# Fitting an antibody to a charged face of the toxin RelE

How does a binder grip a surface where lysines, arginines and glutamates lie among tyrosines and leucines? Burying a charge costs water, so charged groups need partners, while nonpolar patches need side chains that fit. That is the problem posed by this largely helical face of the addiction module toxin RelE from Puniceicoccales.

The target sequence is: MFTIYYDGEAETLIEELSAKARAEELNRDEKDLYRKIRKALQYLETNPRHPGLSSHEIDVLTEKYGVRIWESYLENKKAGARRMFWIYGPETKEITIVGIEKHPEPGRGFARVKLATKAIKRANDNQKRPKK

The starting antibody Fv is: VH: EVQLVESGGGLVQPGGSLRLSCAASGFDFDFYAMNWVRQAPGKGLEWVANIKDAVDFEYYVDSVRGRFTISRDNAKNSLYLQMNSLRAEDTAVYYCARGKLNEFHIRNNILDYWGQGTLVTVSS VL: DIQMTQSPSTLSASVGDRVTITCRASQSISNFVAWYQQKPRKAPKLLIYKADELESGVPSRFSGSGSGTEFTLTISSLQPDDFATYYCQQYSDFLVTFGGGTKVEIK

A model of the two together, with the target as the first chain:
Amino acid sequence: MFTIYYDGEAETLIEELSAKARAEELNRDEKDLYRKIRKALQYLETNPRHPGLSSHEIDVLTEKYGVRIWESYLENKKAGARRMFWIYGPETKEITIVGIEKHPEPGRGFARVKLATKAIKRANDNQKRPKK
Amino acid sequence: EVQLVESGGGLVQPGGSLRLSCAASGFDFDFYAMNWVRQAPGKGLEWVANIKDAVDFEYYVDSVRGRFTISRDNAKNSLYLQMNSLRAEDTAVYYCARGKLNEFHIRNNILDYWGQGTLVTVSS
Amino acid sequence: DIQMTQSPSTLSASVGDRVTITCRASQSISNFVAWYQQKPRKAPKLLIYKADELESGVPSRFSGSGSGTEFTLTISSLQPDDFATYYCQQYSDFLVTFGGGTKVEIK
Repeated sequence: MFTIYYDGEAETLIEELSAKARAEELNRDEKDLYRKIRKALQYLETNPRHPGLSSHEIDVLTEKYGVRIWESYLENKKAGARRMFWIYGPETKEITIVGIEKHPEPGRGFARVKLATKAIKRANDNQKRPKK
Repeated sequence: EVQLVESGGGLVQPGGSLRLSCAASGFDFDFYAMNWVRQAPGKGLEWVANIKDAVDFEYYVDSVRGRFTISRDNAKNSLYLQMNSLRAEDTAVYYCARGKLNEFHIRNNILDYWGQGTLVTVSS
Repeated sequence: DIQMTQSPSTLSASVGDRVTITCRASQSISNFVAWYQQKPRKAPKLLIYKADELESGVPSRFSGSGSGTEFTLTISSLQPDDFATYYCQQYSDFLVTFGGGTKVEIK
């Protein structure tokens, strides 16, 4: 079991959606996104390898950021399916969400992906420590 | 405006069965994890069970695992607790409680609204 | 299971007193603690979550603190409406546990 944290714009998005949900102010598109995020996060905290997530390590982002970057899908994997990016850590049994796509965008790769870096920097610092 | 109303409590013999219901209103029920919490007469609070909002996951305290089943019907805005093989130790007021929407904890185990409870008495 | 040990079990105080209630977890639970107030024959009411965050509508005389294994609920100036039983709760795990409760009584 993992504790889920949020960083950067992912944190802002989650706070906004949660506040709107509590206030009964979500519109149709926001409800859809929020339900999909919550479902993905509920799987992720229990089993990051759950088939419904289609989780994959993204080599080009891992090289760019210096820690393993994982991608999971918020919906069925198809053109424009929204993605969620996350890392293990910074500490044991933690997962930090470092990016969430708000809108479907077909045909994109990873070149324009910008991730929150606060937790990534902390996780990178921890990797420099002796393991055992 | 948020209301949670429990029903189905009563007197039952040891080994018997009872089904509790909780009718929810005033909020979008299917966004919220839901919980049962019980309190034996003159005693403290004991969490019993939780059912998630978005996934088919249920969690139970060890003393009721295998005997109690939590379930929900989102179309009816209703939460249920099926209690089988009841024991004297299960005698309590049973509360329905809503999991708070918490941006830092998707588990929703913070209980922000509670019903008034329904009494279950297990006695011969 | 994570056990929550709450103290004292009973506390006598006067209006205007500063009241402190303590909860200890059997293992580190970060700041995943909530506090509840319960009056006789009433359902509990959420006061504090995340160890120190006040629920909307709760008076500012209530405060929480702590991290790891030790947590406190403080009432800075006890009011007549505050005579009740208080429970801490951990939510660090899927399995929730409550402390044994602290009854705050009029002196």

Every structure and binding effect here is a computed estimate, and none is measured. Numbering runs sequentially along each chain. Each variant is made from, and compared with, the best design so far, called the reference.

## Heavy-chain F31W and E103N

Heavy-chain F31 rests against target L26, K31, Y34 and R35, while heavy-chain E103 touches target E15 and forms a salt bridge with R22. What happens with a larger ring and a neutral amide?

Predicted affinity falls steeply, and the starting design stays. No reliable pose emerges, so crowding and the lost charge are only possible explanations.

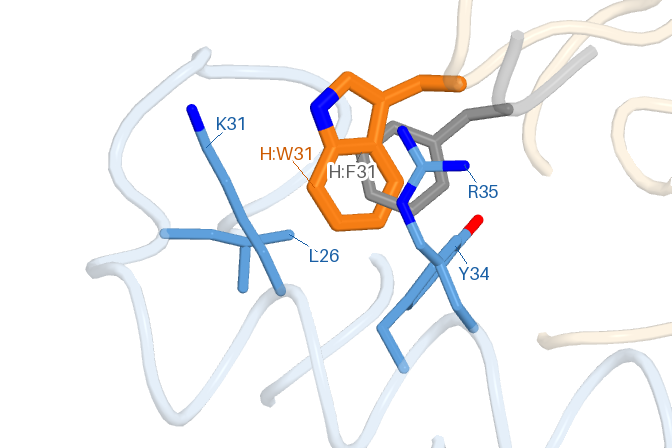
Heavy-chain F31W beside target L26, K31, Y34 and R35, with the old side chain gray, the new one orange and the target blue. The close-ups each come from a single predicted structure, whose polar contacts are dashed; the description keeps to bonds found in a majority of the models.

## Heavy-chain K52L, V55T, F57M and H105R

Heavy-chain K52 grazes target Q42 and E45, V55 lies against K39, Q42 and Y43, and F57 covers Y43 and T46. Heavy-chain H105 has no stable partner. How do these swaps fare?

The modelled interaction gets stronger, and this variant becomes the reference. Heavy-chain L52 settles against target Q42, T55 adds a hydrogen bond to it, M57 keeps Y43, and R105 pairs with E45. Threonine offers valine's shape plus a hydroxyl, which plausibly suits glutamine, though the credit is shared.

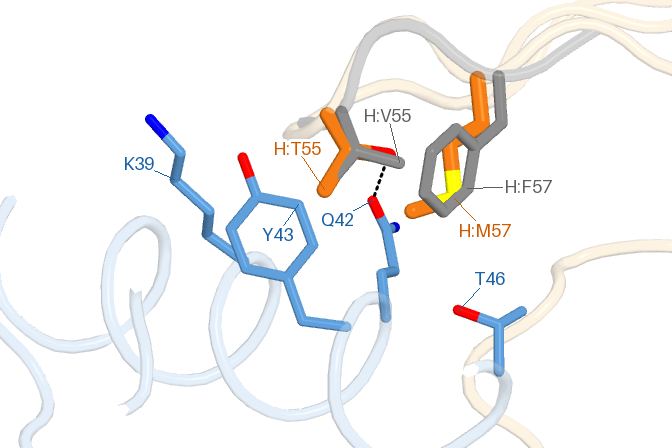
Heavy-chain V55T and F57M with target K39, Q42, Y43 and T46.

## Heavy-chain G26Y, T55S, L101V and N108D

Heavy-chain T55 touches target K39, Q42 and Y43, and L101 touches A21 and R22. Heavy-chain G26 and N108 only brush target E24 and R38, respectively. What follows from swapping them all?

The calculation strongly disfavors the variant. Heavy-chain D108 gains a salt bridge with target R38, but S55 loses K39, V101 loses A21, and Y26 finds no partner. Lost packing may outweigh the new charge pair.

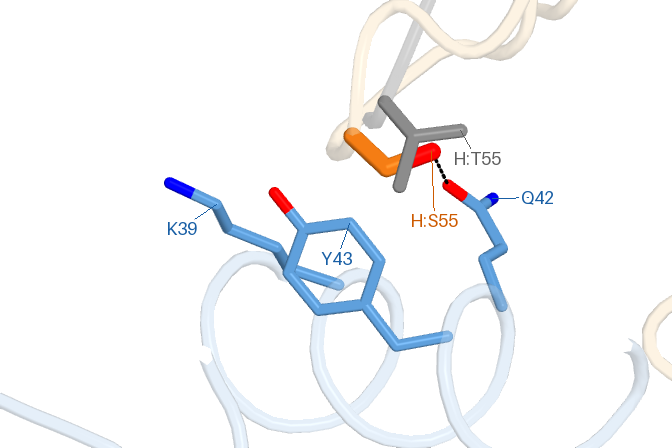
Heavy-chain T55S with target K39, Q42 and Y43.

## Heavy-chain A54F, I106P and R107T, with light-chain F32L

Heavy-chain A54 sits against target R38 and K39, its backbone bonding to Q42. Heavy-chain I106 touches target R38, L41 and Q42, and R107 touches M1 and pairs with E45. Light-chain F32 has no lasting contact. Which way does this combination go?

It is predicted to diminish binding greatly. Heavy-chain F54 reaches target R35 but loses the Q42 bond, P106 reaches I4, and T107 replaces the salt bridge with hydrogen bonds. Perhaps the phenyl ring displaces its loop.

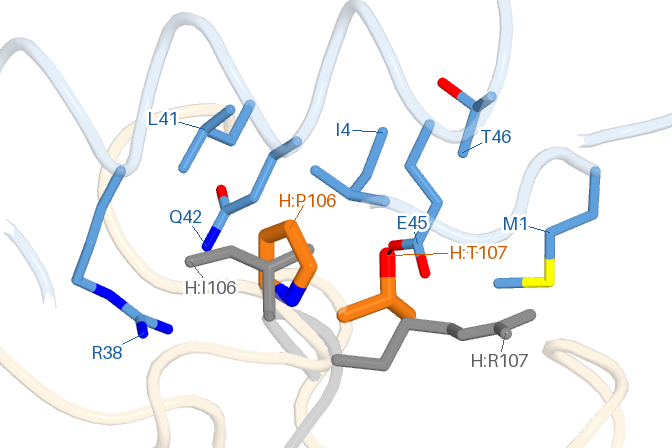
Heavy-chain I106P and R107T with target M1, I4, R38, L41, Q42, E45 and T46.

## Heavy-chain N108D and light-chain F32I

Heavy-chain N108 skims target R38, and light-chain F32 lacks a partner. What does an acid near that arginine do in this pairing?

Predicted affinity is essentially unchanged, and the reference stays. Heavy-chain D108 forms no salt bridge this time, light-chain I32 remains unengaged, and heavy-chain D28 loses its pairing with target R35. Proximity evidently does not guarantee a charge pair.

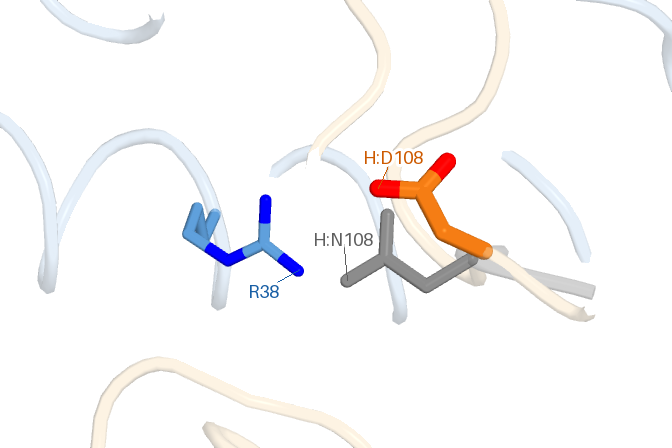
Heavy-chain N108D with target R38.

## Heavy-chain F27K, F31I, A54Y and M57V

Heavy-chain F27 grazes target E24, and F31 covers the patch around Y34. Heavy-chain A54 adjoins target R38 and K39, and M57 touches Y43. How does the interface respond?

The modelled interaction gets much weaker, with no dependable pose to inspect. Bulk at heavy-chain 54 is again a suspect, but any of the swaps could contribute.

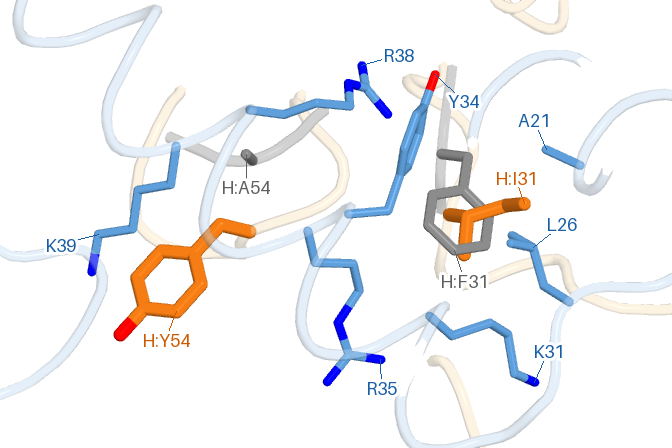
Heavy-chain F31I and A54Y with target A21, L26, K31, Y34, R35, R38 and K39.

## Heavy-chain Y32F and L52F

Heavy-chain Y32 lightly touches target A21 and R22, and L52 leans on Q42. What does phenylalanine do at both positions?

Predicted affinity drops sharply, and the complex cannot be placed with confidence. The ring may crowd target Q42, or the missing hydroxyl may matter, but contacts cannot settle it.

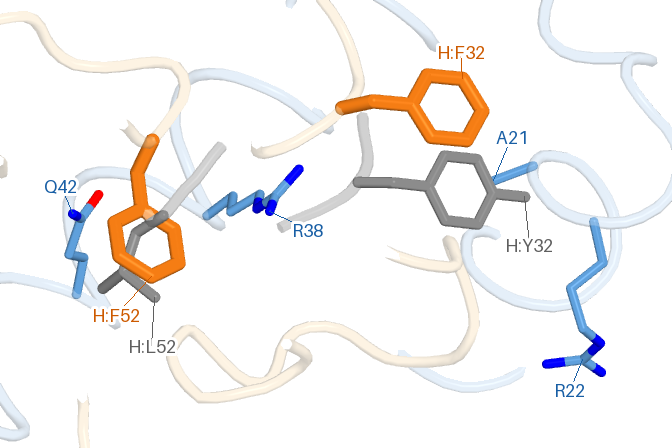
Heavy-chain L52F and Y32F with target A21, R22, R38 and Q42.

## Heavy-chain D53Y and A54Q

Heavy-chain D53 forms a salt bridge with target R38 and a hydrogen bond with Q42, while neighboring A54 bonds to Q42 through its backbone. What comes of larger, neutral replacements?

They are heavily disfavored by the calculation, and the pose is uncertain. Removing the arginine's acidic partner while enlarging a close-fitting turn is a likely cause.

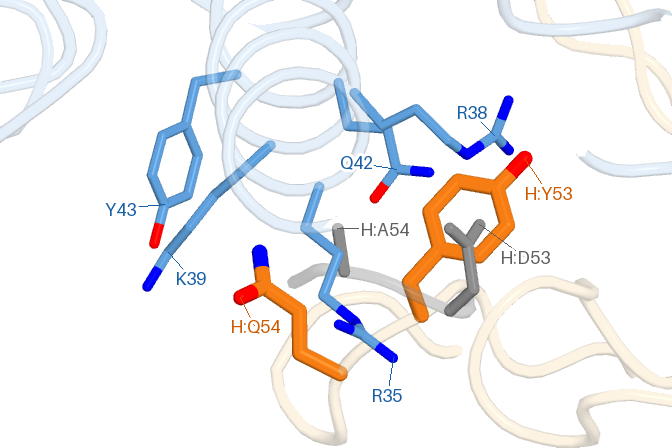
Heavy-chain A54Q and D53Y, overlaid on the reference pose, with target R35, R38, K39, Q42 and Y43.

## Heavy-chain F31L, E58T, K100F and F104M

Heavy-chain F31 touches target L26, K31, Y34 and R35, and F104 just reaches I4. Heavy-chain E58 and K100 have no regular partners. Where do these swaps lead?

They are predicted to boost binding, and all enter the reference. Heavy-chain L31 keeps target Y34 and R35, F100 lies against R22, M104 grazes I4 and Y6, and T58 stays free. Replacing a positive charge with a ring beside an arginine may help, even though heavy-chain D28 and E103 lose salt bridges.

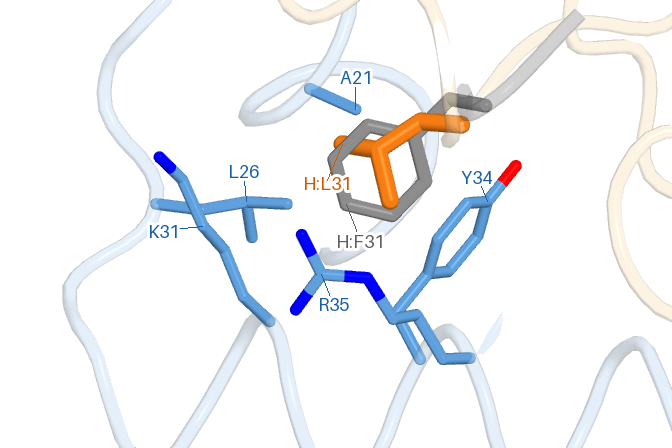
Heavy-chain F31L with target A21, L26, K31, Y34 and R35.

## Heavy-chain L31F, Y32R, A54Y and L101S

Heavy-chain L31 touches target Y34 and R35, and Y32 bonds to the A21 backbone. Heavy-chain A54 meets target R38, K39 and Q42, and L101 meets A21, R22 and Y34. What is the net effect?

The modelled interaction weakens greatly. Heavy-chain F31 recovers its old contacts and S101 bonds to target R38, but R32 approaches the like-charged R22. Heavy-chain Y54 shifts to target R35, while positions 52 to 54 lose contacts with Q42. Repulsion and a displaced loop could both contribute.

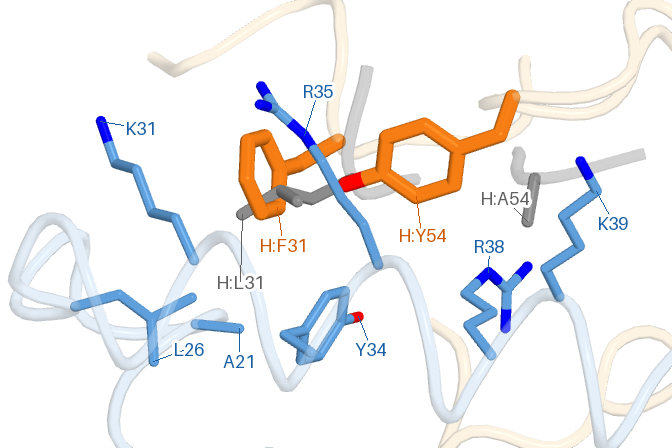
Heavy-chain L31F and A54Y with target A21, L26, K31, Y34, R35, R38 and K39.

## Heavy-chain F27V, D30S, L52V and E103H

Heavy-chain F27 brushes target E24, D30 pairs with R35, and L52 touches Q42. Heavy-chain E103 meets target Y6 and I14, close to the like-charged E15. How does swapping out both acids, along with the other changes, turn out?

Predicted affinity falls. Heavy-chain H103 removes the repulsion and V27 meets target E24, but S30 offers R35 only a hydrogen bond. Heavy-chain V52 keeps target Q42, while A54 loses its bond there. These losses apparently outweigh the gains.

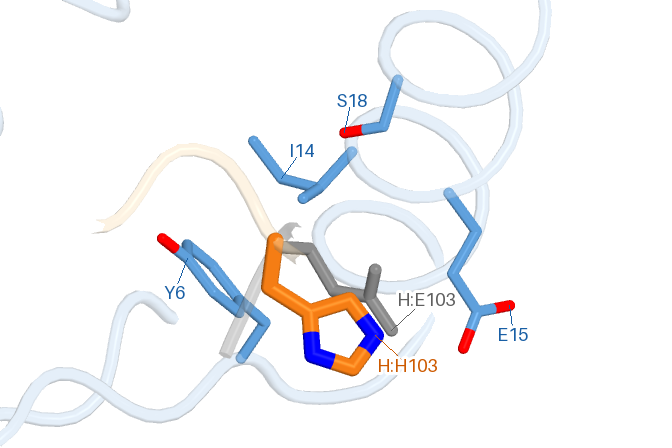
Heavy-chain E103H with target Y6, I14, E15 and S18.

## Heavy-chain I110Y and light-chain L95P

Neither heavy-chain I110 nor light-chain L95 holds a contact with the target. Does changing them matter?

The variant is favored by the calculation and becomes the reference. Heavy-chain Y110 only grazes target R22, and light-chain P95 has no partner. Elsewhere, heavy-chain Y32 bonds to target E24, M57 reaches T46, and R98 no longer crowds R22. The benefit is probably indirect, through loop positioning.

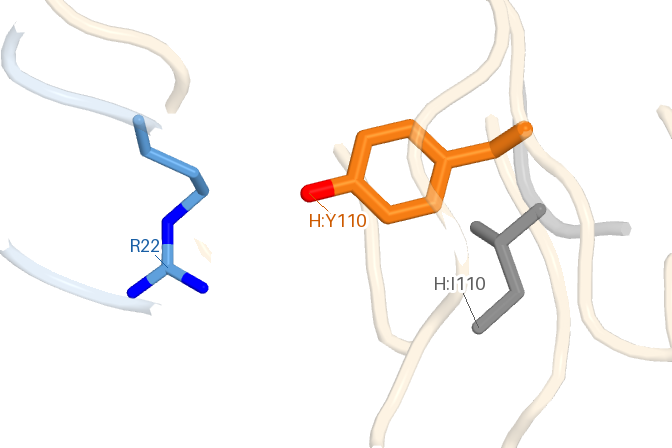
Heavy-chain I110Y with target R22.

## Heavy-chain Y32N, T55H, M57Y and Y110L

Heavy-chain Y32 bonds to target A21 and E24, and T55 bonds to Q42. Heavy-chain M57 covers target Y43 and T46, and Y110 skims R22. What does this reshuffle bring?

The modelled interaction holds about level, so the reference stays. Heavy-chain N32 loses its bonds, but H55 bonds to target Y43 and the K39 backbone. Heavy-chain Y57 keeps target T46, and L110 still skims R22. Gains and losses seem to cancel.

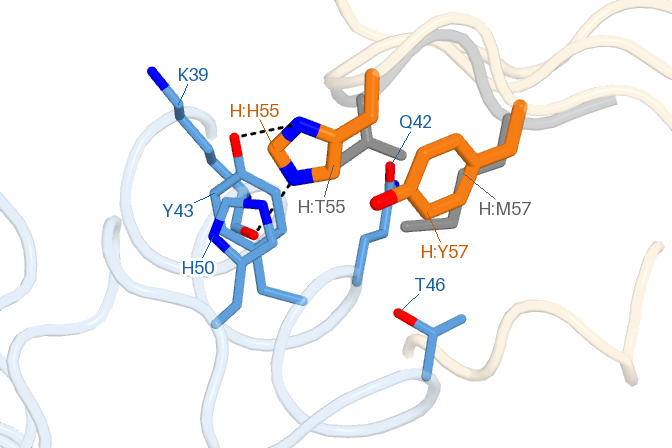
Heavy-chain T55H and M57Y with target K39, Q42, Y43, T46 and H50.

## Heavy-chain L101V and light-chain N31S

Heavy-chain L101 now lies against target R38, while light-chain N31 has no partner. What does shortening both do?

It is predicted to diminish binding. Heavy-chain V101 still touches target R38 and light-chain S31 stays free, but heavy-chain Y59 and R105 lose packing on target M1 and T3. Valine may reposition the loop, though the contacts give no clear explanation.

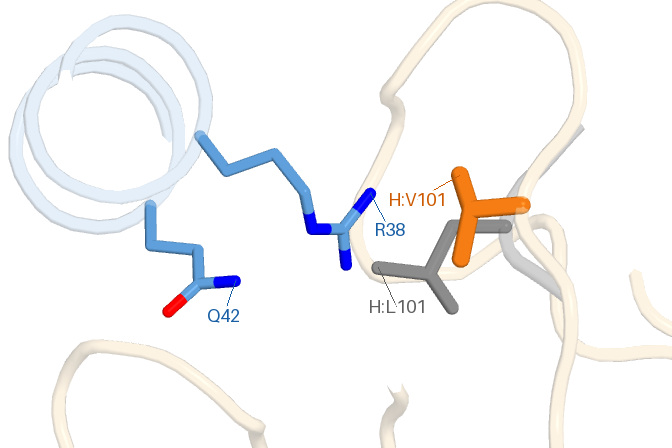
Heavy-chain L101V with target R38 and Q42.

## Heavy-chain A54K, Y59L, F100L and L101Y

Heavy-chain A54 touches target K39, and Y59 touches M1. Heavy-chain F100 covers target S18 and R22, and L101 meets R38. How does this set compare?

Predicted affinity falls a long way, and the reference stays. Heavy-chain Y101 adds a hydrogen bond to target R38, but K54 sits beside the positive R35, L59 loses M1, and L100 loses S18. Repulsion and reduced packing are plausible causes.

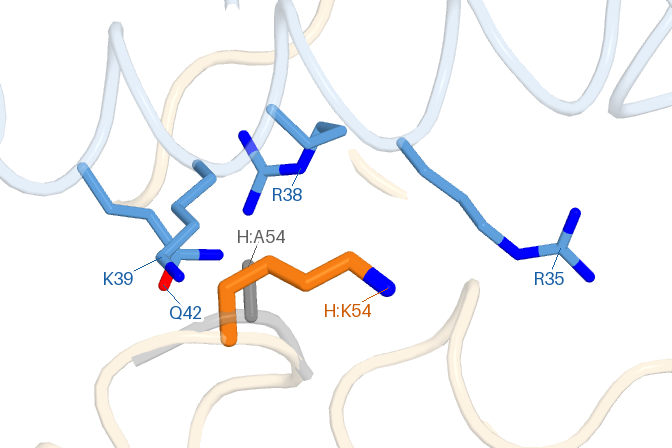
Heavy-chain A54K with target R35, R38, K39 and Q42.

## The resulting design and what RelE asks of a binder

The best design carries heavy-chain F31L, K52L, V55T, F57M, E58T, K100F, F104M, H105R and I110Y, plus light-chain L95P. Its predicted binding is far stronger than the start's, with a confidently modelled interface.

Its sequence is: VH: EVQLVESGGGLVQPGGSLRLSCAASGFDFDLYAMNWVRQAPGKGLEWVANILDATDMTYYVDSVRGRFTISRDNAKNSLYLQMNSLRAEDTAVYYCARGFLNEMRIRNNYLDYWGQGTLVTVSS VL: DIQMTQSPSTLSASVGDRVTITCRASQSISNFVAWYQQKPRKAPKLLIYKADELESGVPSRFSGSGSGTEFTLTISSLQPDDFATYYCQQYSDFPVTFGGGTKVEIK

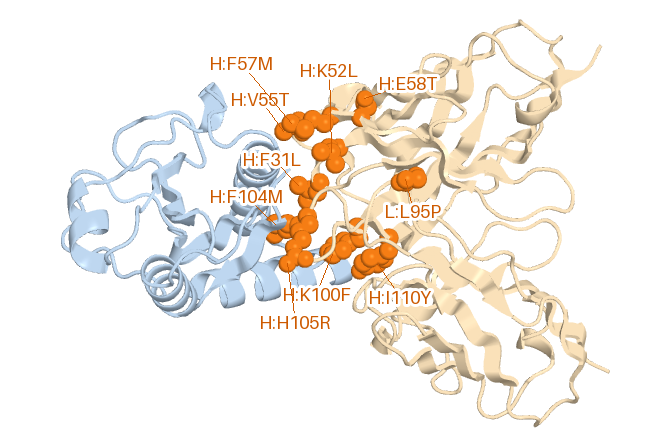
The final complex, with the target pale blue, the binder pale orange and side chains that differ from the start as orange spheres.

The predictions favor acids at heavy-chain 28, 30 and 53, facing target K31, R35 and R38, and an arginine at heavy-chain 98 facing E24. Around target Q42, they favor heavy-chain L52, a small A54 and a hydrogen-bonding residue at 55.

For packing, they favor heavy-chain L31 on target Y34, F100 on R22, L101 on R38, and M104 among I14, Y34, I37 and L41. Heavy-chain R105 and R107 hold the target's N-terminal end, and I106 rests on Q42 and E45.

The calculation argues against enlarging heavy-chain 54, replacing L101, or putting positive charges beside target R22 and R35. Because swaps always come in groups, these are recurring patterns, and no single swap's effect is isolated.